The target is a DUF3768 domain-containing protein from Geothrix: MVMITRAGIQNERWRRLLSQEHPVSPLYARLYVTRGVHHHPRGYEALRWLLTCPTQTDDGINPWGDCDMLKVVLDGDTFYLKVDCYARSWGPNEASEDPANDEMTTRVYTCMLAGEY

The starting binder is a nanobody of 124 residues: QVQLVESGGGLVQAGDSLTLSCAASGRTYSIKAMGWFRQHPGKEREFVASIILRVGTTYYADSVKGRFTISRDDVKNMVYLQMNSLKPEDTAVYYCAALLLSINPTNPLWYKYWGQGTQVTVSS

Predicted starting complex, target first:
């Protein structure tokens, strides 16, 4: 049985905050959409679903409880929402030392087609 | 923390095959990709091969395409490098490395954890 990690809890919390109509500081969380999703006829439908769906802990997508990837299939196309936990000092592509600590972490959510991963 | 241990290096003749293994332990659930890098005497580390663990996508340096294959065993937390048709130019210390971000898995600067390295020597 896989338990949700402390980092997974924060990944889910910020995903929910990004789905809401209020400002989210870019120091804490950012959302990007790939070109493939932007041009897909159902791309923004997929994004809305991925931002608002219940936590995905089954089907092998989050086997370790970090909740760092979600997926949906629309019209036979698989979409992902992935999260990367960057360090606040944000040198080029440096991972957070403690992803569960929001004060040390900038979360970057990226919605993408499976083929773009 | 993540610990990586390479094995399988050694001395072989040109044309031989060799399999390198990398065992990962610790907080392995935070690893997004695993890579193999090598360092020739007096040179910088260079990319050899990498694999994105969640989806299985693989990357290879041009110099090893068609000869080397990276694979994984998710149950054992193992990553392998099958090296076929070895050449003296493949002589190097080979390192296993772990990447904790979903970014370009061919750049050694992005990899956070590294193994100790294993020597591969290919005699002519």

The site on the target combines strand residues, including M69, Y80, K82, D84 and Y86, with loops around W64, N93 and Y117. The nanobody's CDR1 lies against target W64, D66 and D68, its CDR2 reaches from I61 across to Y80 and Y117, and its CDR3 covers the D84 strand and the N93 loop. Numbering is sequential along each chain and follows no antibody scheme. The structures and all effects on binding come from computation, not experiment. Each step edits the template, the best design so far.

The first step is I52->V + L101->Y, which on this prediction would make binding weaker. In the template, binder I52 in CDR2 rests on target Y117, while L101 in CDR3 nestles among target Y86, N93, E94 and A95. The variant cannot be placed reliably, so the cost could come from shortening one side chain, enlarging the other, or both.

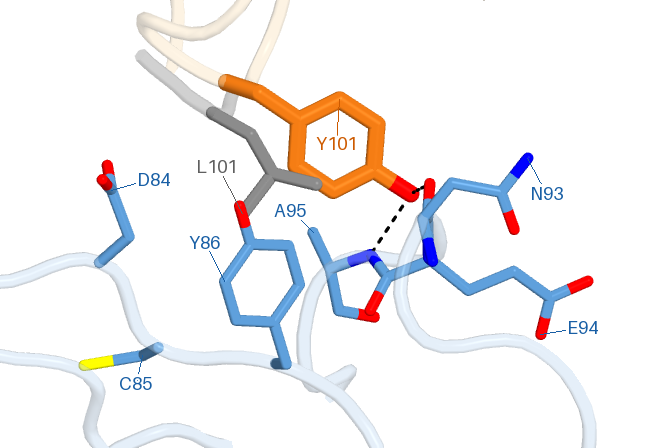
Binder L101->Y, with the old side chain gray, the new one orange, and target residues including Y86, N93, E94 and A95 blue. The close-ups each come from a single predicted structure, whose polar contacts are dashed; the description keeps to bonds found in a majority of the models.

Per the model, S102->T probably lowers affinity for the target. Binder S102 hydrogen-bonds to target D84 through both backbone and side chain, bonds to Y117, and fits against K82. Threonine keeps the hydroxyl, so its extra methyl may crowd this polar spot, though there is no dependable structure to confirm that.

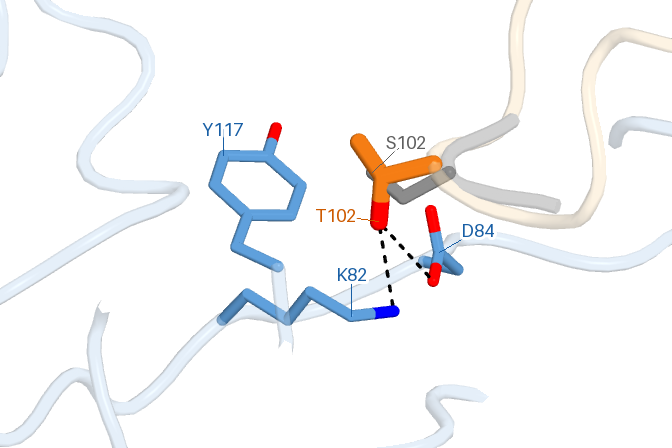
Binder S102->T beside target K82, D84 and Y117.

With Y29->D + W110->E, the binder is predicted to underperform the template. Binder Y29 lies on target W64 and D66, and binder W110 on target N93. Both rings give way to carboxylates near acidic stretches of the target. Lost packing and charge repulsion are both plausible, but the new contacts are uncertain.

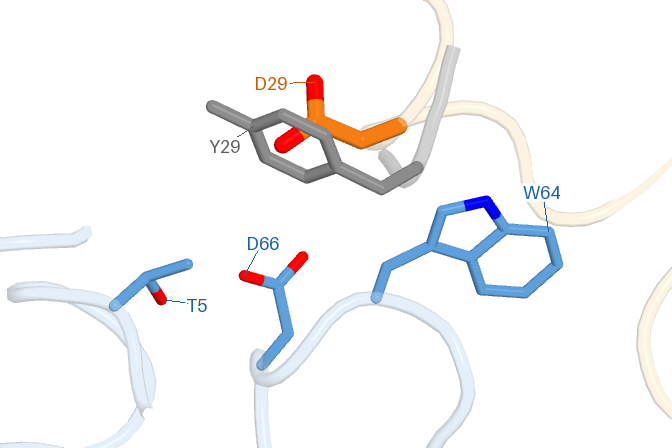
Binder Y29->D with target T5, W64 and D66.

T57->P + L100->I + L101->T + S102->R would, by this calculation, weaken binding. Binder T57 only grazes target Y117, but L100 sits on target A95 and, with L101 and S102, forms a continuous run of CDR3 contacts. Rewriting that run leaves no clear binding arrangement, and no single edit can be blamed.

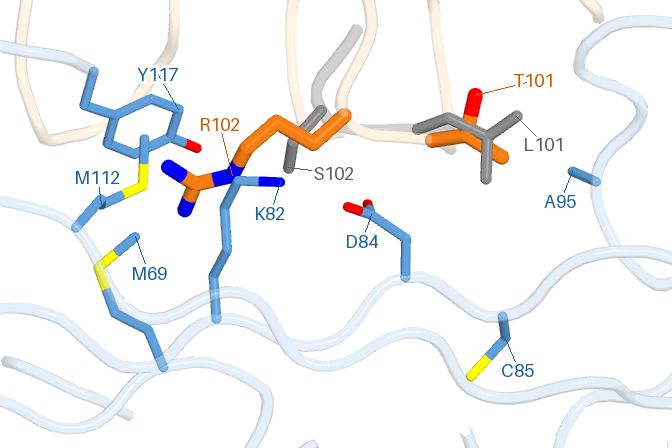
Binder S102->R and L101->T, laid onto the template's pose, near target K82, D84, A95 and Y117.

The model suggests that V55->Y + I103->V probably reduces affinity. Binder V55 tucks against the rings of target Y80 and Y117, and binder I103 leans on target N93. A tyrosine may be too large for the first spot, or a valine too short for the second; the variant's position is too uncertain to say.

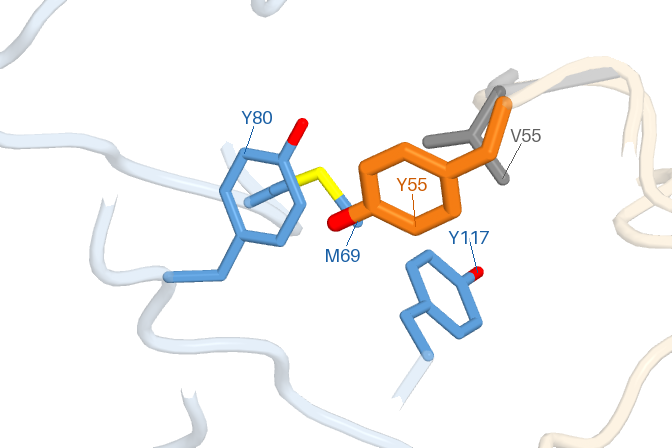
Binder V55->Y, superimposed on the template's pose, with target M69, Y80 and Y117.

Next is Y29->F, and the binder is expected to fall short of the template. The edit removes only the hydroxyl from the ring that meets target W64 and D66, yet no convincing complex emerges. I would infer that a hydroxyl is useful at this partly polar patch, although the template shows no hydrogen bond from it.

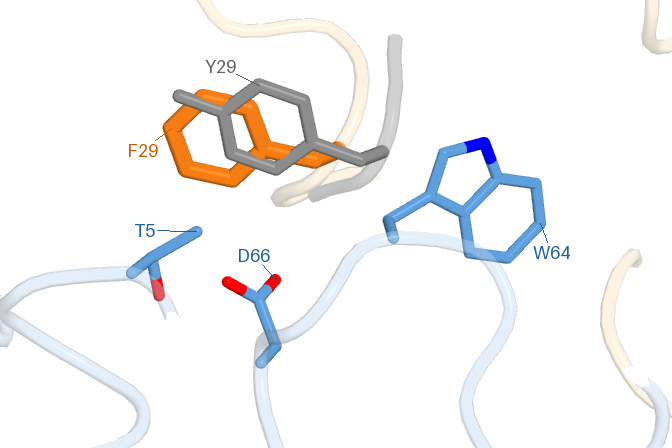
Binder Y29->F next to target T5, W64 and D66.

On this prediction, K32->Y + S102->M would make binding much weaker. Binder K32 forms a salt bridge with target D68, which tyrosine cannot replace, and methionine lacks the hydroxyl that S102 offers target D84 and Y117. Losing polar anchors in both CDR1 and CDR3 could explain the large drop, though the variant has no trustworthy placement.

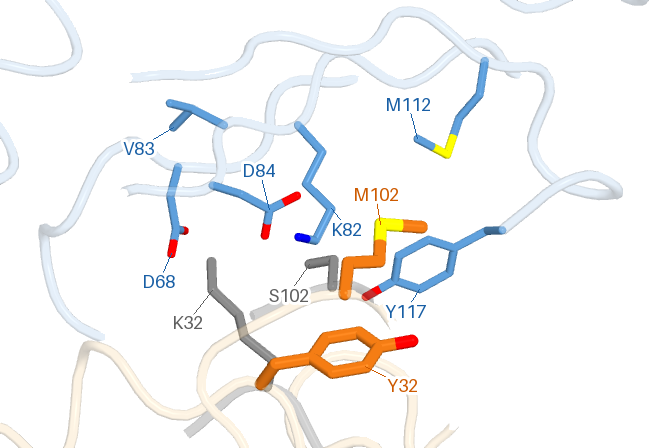
Binder S102->M and K32->Y among target D68, K82, D84 and Y117.

L101->F on its own probably lowers affinity, according to the model. Phenylalanine is still hydrophobic, so the place that leucine occupies between target Y86 and the N93 loop seems to select for shape as well. The variant's geometry is unresolved, but a broad, rigid ring might disturb how the rest of CDR3 sits.

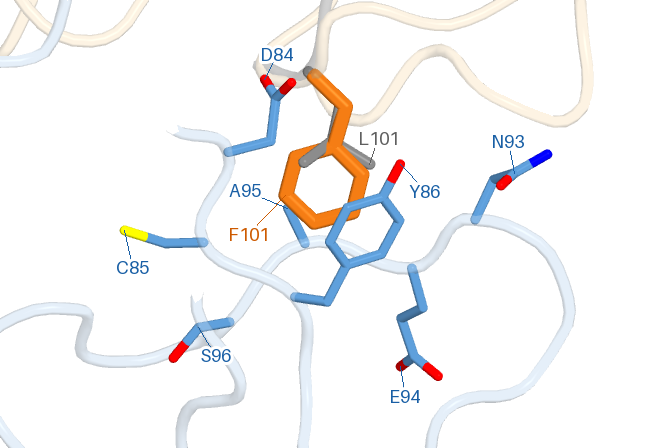
Binder L101->F, laid onto the template's pose, with target D84, Y86, N93, E94 and A95.

With V55->L + L109->E, the binder is predicted to outperform the template, and this variant replaces the starting design. Binder L55 keeps the contact with target Y117 but loses Y80. Position 109 in CDR3 has no persistent contact as either leucine or glutamate, while nearby binder K112 gains a salt bridge to target E94. This step alone cannot tell us which edit helps.

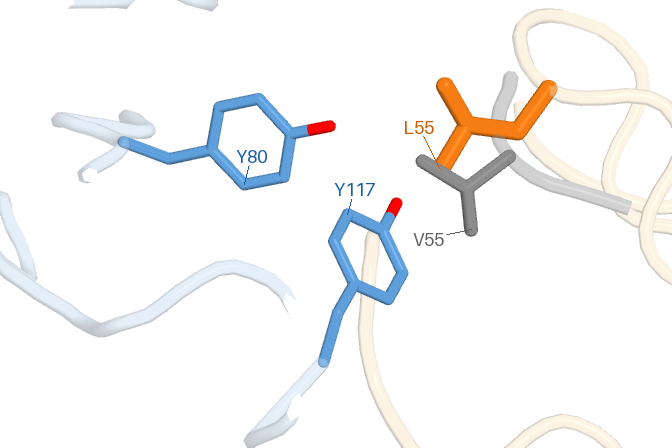
Binder V55->L beside target Y80 and Y117.

T57->K would leave predicted binding about the same. Binder T57 has no stable hold on the target in this template, whereas lysine reaches the backbone of target Y117 with a hydrogen bond, and binder S102 picks up packing on that same residue. Ordering and desolvating a flexible lysine may cost as much as these contacts return. The template keeps threonine.

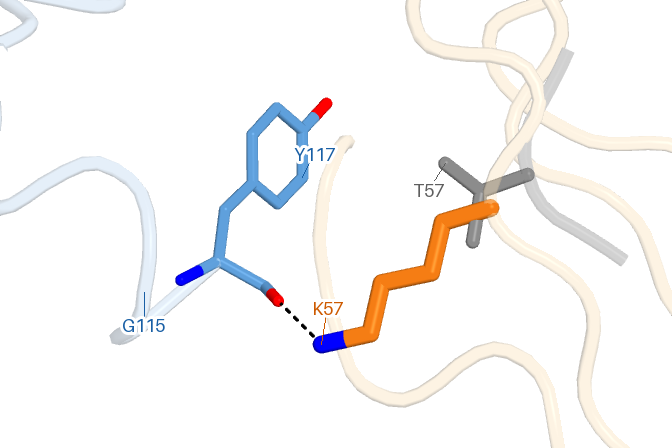
Binder T57->K with target G115 and Y117.

Per the model, the reversion L55->V probably boosts affinity, and it is carried forward. Valine again touches target Y80 as well as Y117, suggesting that a compact side chain fits best against those rings. Binder K32 gains a hydrogen bond to the backbone of target V83, and binder R54 shifts its packing from target I61 to P63.

The template now differs from the start only by L109->E, which isolates that edit as a predicted gain. The contacts do not explain why: E109 has shown no steady partner, and the bridge from binder K112 to target E94 has gone again.

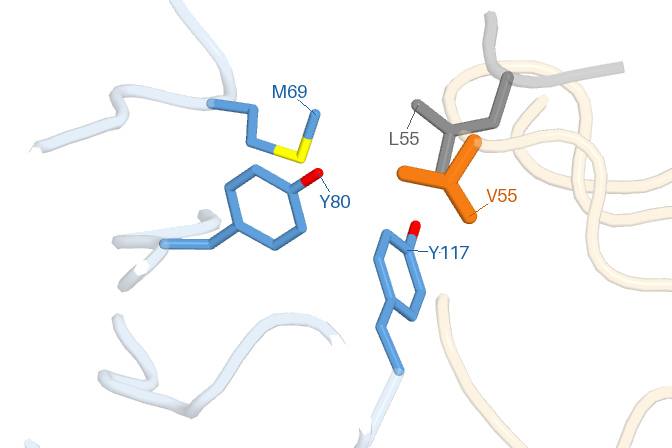
Binder L55->V with target M69, Y80 and Y117.

With T28->I + Y29->S + S30->R + I52->L, the binder is computed to do better than the template, and all four edits are kept. Binder I28 now touches target W64, where threonine had no lasting contact. S29 stays on W64 but gives up the tyrosine's contacts with target T5 and D66. Where binder S30 only brushed D66, R30 extends to hydrogen-bond with the backbone of target S96 and lie against P99.

In CDR2, L52 rests on target Y117 as isoleucine did, and elsewhere binder K32 loses its bond to target V83. The wider reach of CDR1 is a plausible source of the gain, but the credit belongs to the set.

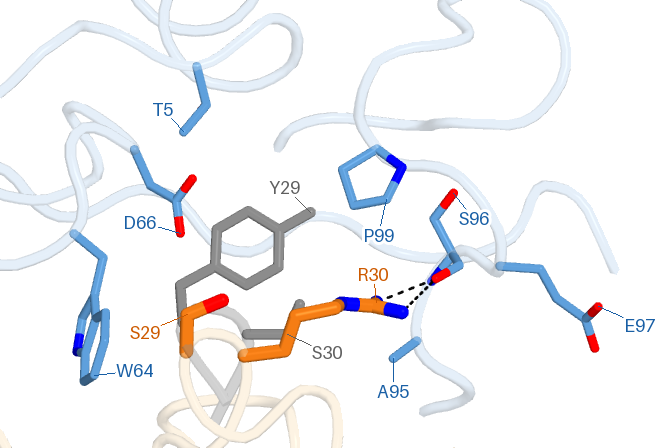
Binder Y29->S and S30->R with target W64, D66, S96 and P99.

S29->F + R30->Y + R54->W + L101->N would make binding far weaker on this prediction. In the template, binder R54 pairs with target D68, hydrogen-bonds to the I61 backbone and lies along P63 and M69. Tryptophan cannot supply that charge. The other edits remove R30 and the hydrophobic L101 and put a ring back beside target W64. With no reliable structure, the loss cannot be apportioned.

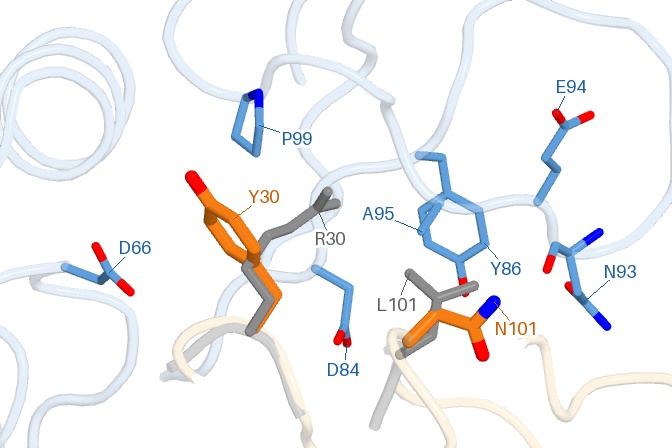
Binder L101->N and R30->Y, overlaid on the template's pose, near target D66, Y86, N93 and P99.

According to the model, S29->M + R30->F + V55->W + L101->W probably lowers affinity sharply. Tryptophans replace binder V55, which here fits against target M69, Y80 and Y117, and binder L101 beside the target's N93 loop. CDR1 also loses its hydroxyl at 29 and the arginine that reaches target S96. Crowding is a reasonable guess, but the complex is too poorly defined to show it.

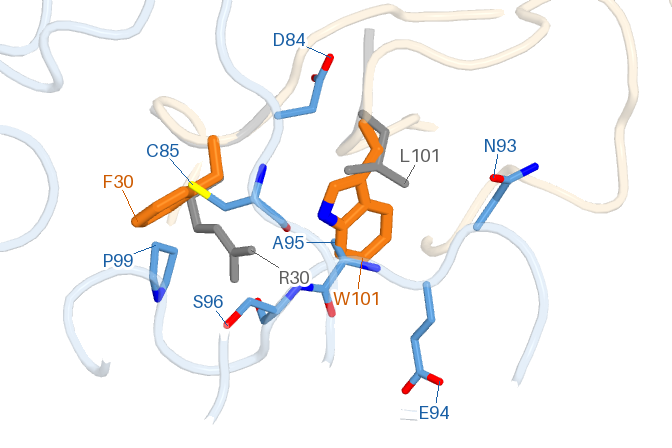
Binder L101->W and R30->F, laid onto the template's pose, with target D84, N93, A95, S96 and P99.

With S29->A + L101->F, the binder is predicted to underperform the template. A29 still touches target W64, and F101 keeps all of leucine's partners while adding target D84. Binder K32 gains a salt bridge to target D84 and a bond to the V83 backbone, and the backbone of binder E109 bonds to target N93.

Against that, binder T57 loses a hydrogen bond it makes in this template to the target's Y117 backbone, the binder's S102 backbone lets go of target K82, and binder I103 leaves N93. The ring apparently fits at its neighbours' expense, consistent with the earlier result for L101->F alone, though losing the hydroxyl at 29 may contribute.

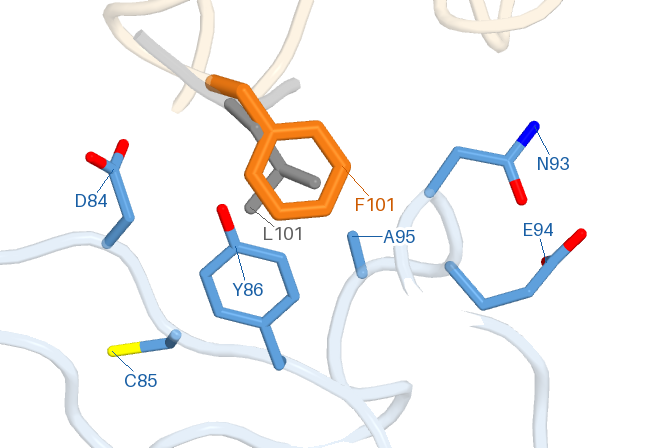
Binder L101->F among target D84, Y86, N93, E94 and A95.

R54->N + T57->S + L101->F + S102->A would, as modelled, make binding much weaker. Binder N54 touches target M69 and hydrogen-bonds to Y117, but arginine's links to target D68, I61 and P63 are gone. Binder S57 loses the target's Y117 backbone, which binder Y59 picks up. F101 again adds target D84 while binder I103 comes off N93, and A102 retains only the backbone bonds to target K82 and D84. The new contacts seem a poor exchange for the lost salt bridge and hydroxyl, and the template stands.

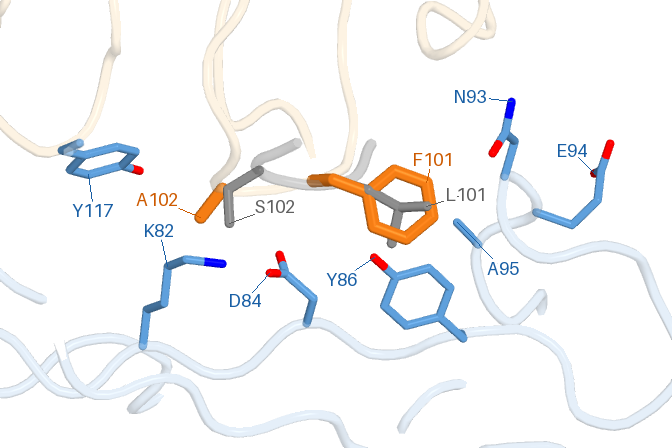
Binder L101->F and S102->A with target K82, D84, Y86, N93 and Y117.

The best design overall carries T28->I + Y29->S + S30->R + I52->L + L109->E: QVQLVESGGGLVQAGDSLTLSCAASGRISRIKAMGWFRQHPGKEREFVASILLRVGTTYYADSVKGRFTISRDDVKNMVYLQMNSLKPEDTAVYYCAALLLSINPTNPEWYKYWGQGTQVTVSS

It is predicted to bind far better than the start, with moderate confidence in the modelled interface.

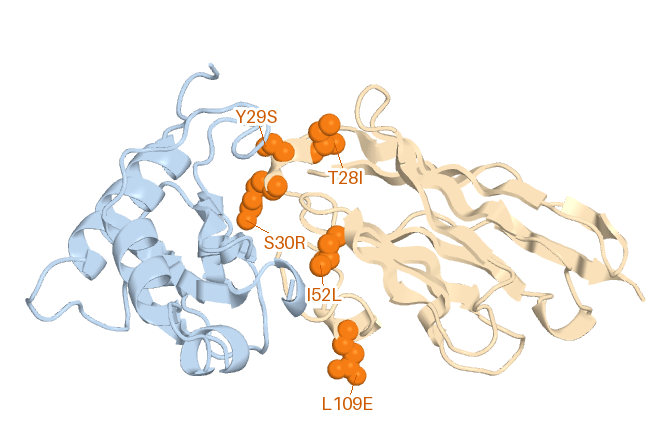
The whole final complex, with the target pale blue, the binder pale orange and the side chains that differ from the start as orange spheres.

For this target, the predictions favor a closely fitted CDR3: leucine at binder 101 between target Y86 and the N93 loop, and serine at 102 bonding to target K82 and D84, flanked by binder L100, I103 and W110. They favor keeping the positive charges of binder K32 and R54 on target D68, and aliphatic side chains at 52 and 55 against target Y117, with valine preferred at 55. In CDR1, the favored combination puts isoleucine at 28 and serine at 29 on target W64, with arginine at 30 reaching target S96 and P99. Glutamate is preferred to leucine at binder 109, for no reason evident in the contacts.

The predictions argue against an aromatic ring at binder 101, extra bulk at 55 or 102, and removing the hydroxyl at 29. Replacing K32 or R54 also looks costly, though each was changed only alongside other edits. Added contacts do not by themselves improve predicted binding, particularly when the existing polar anchors are disturbed.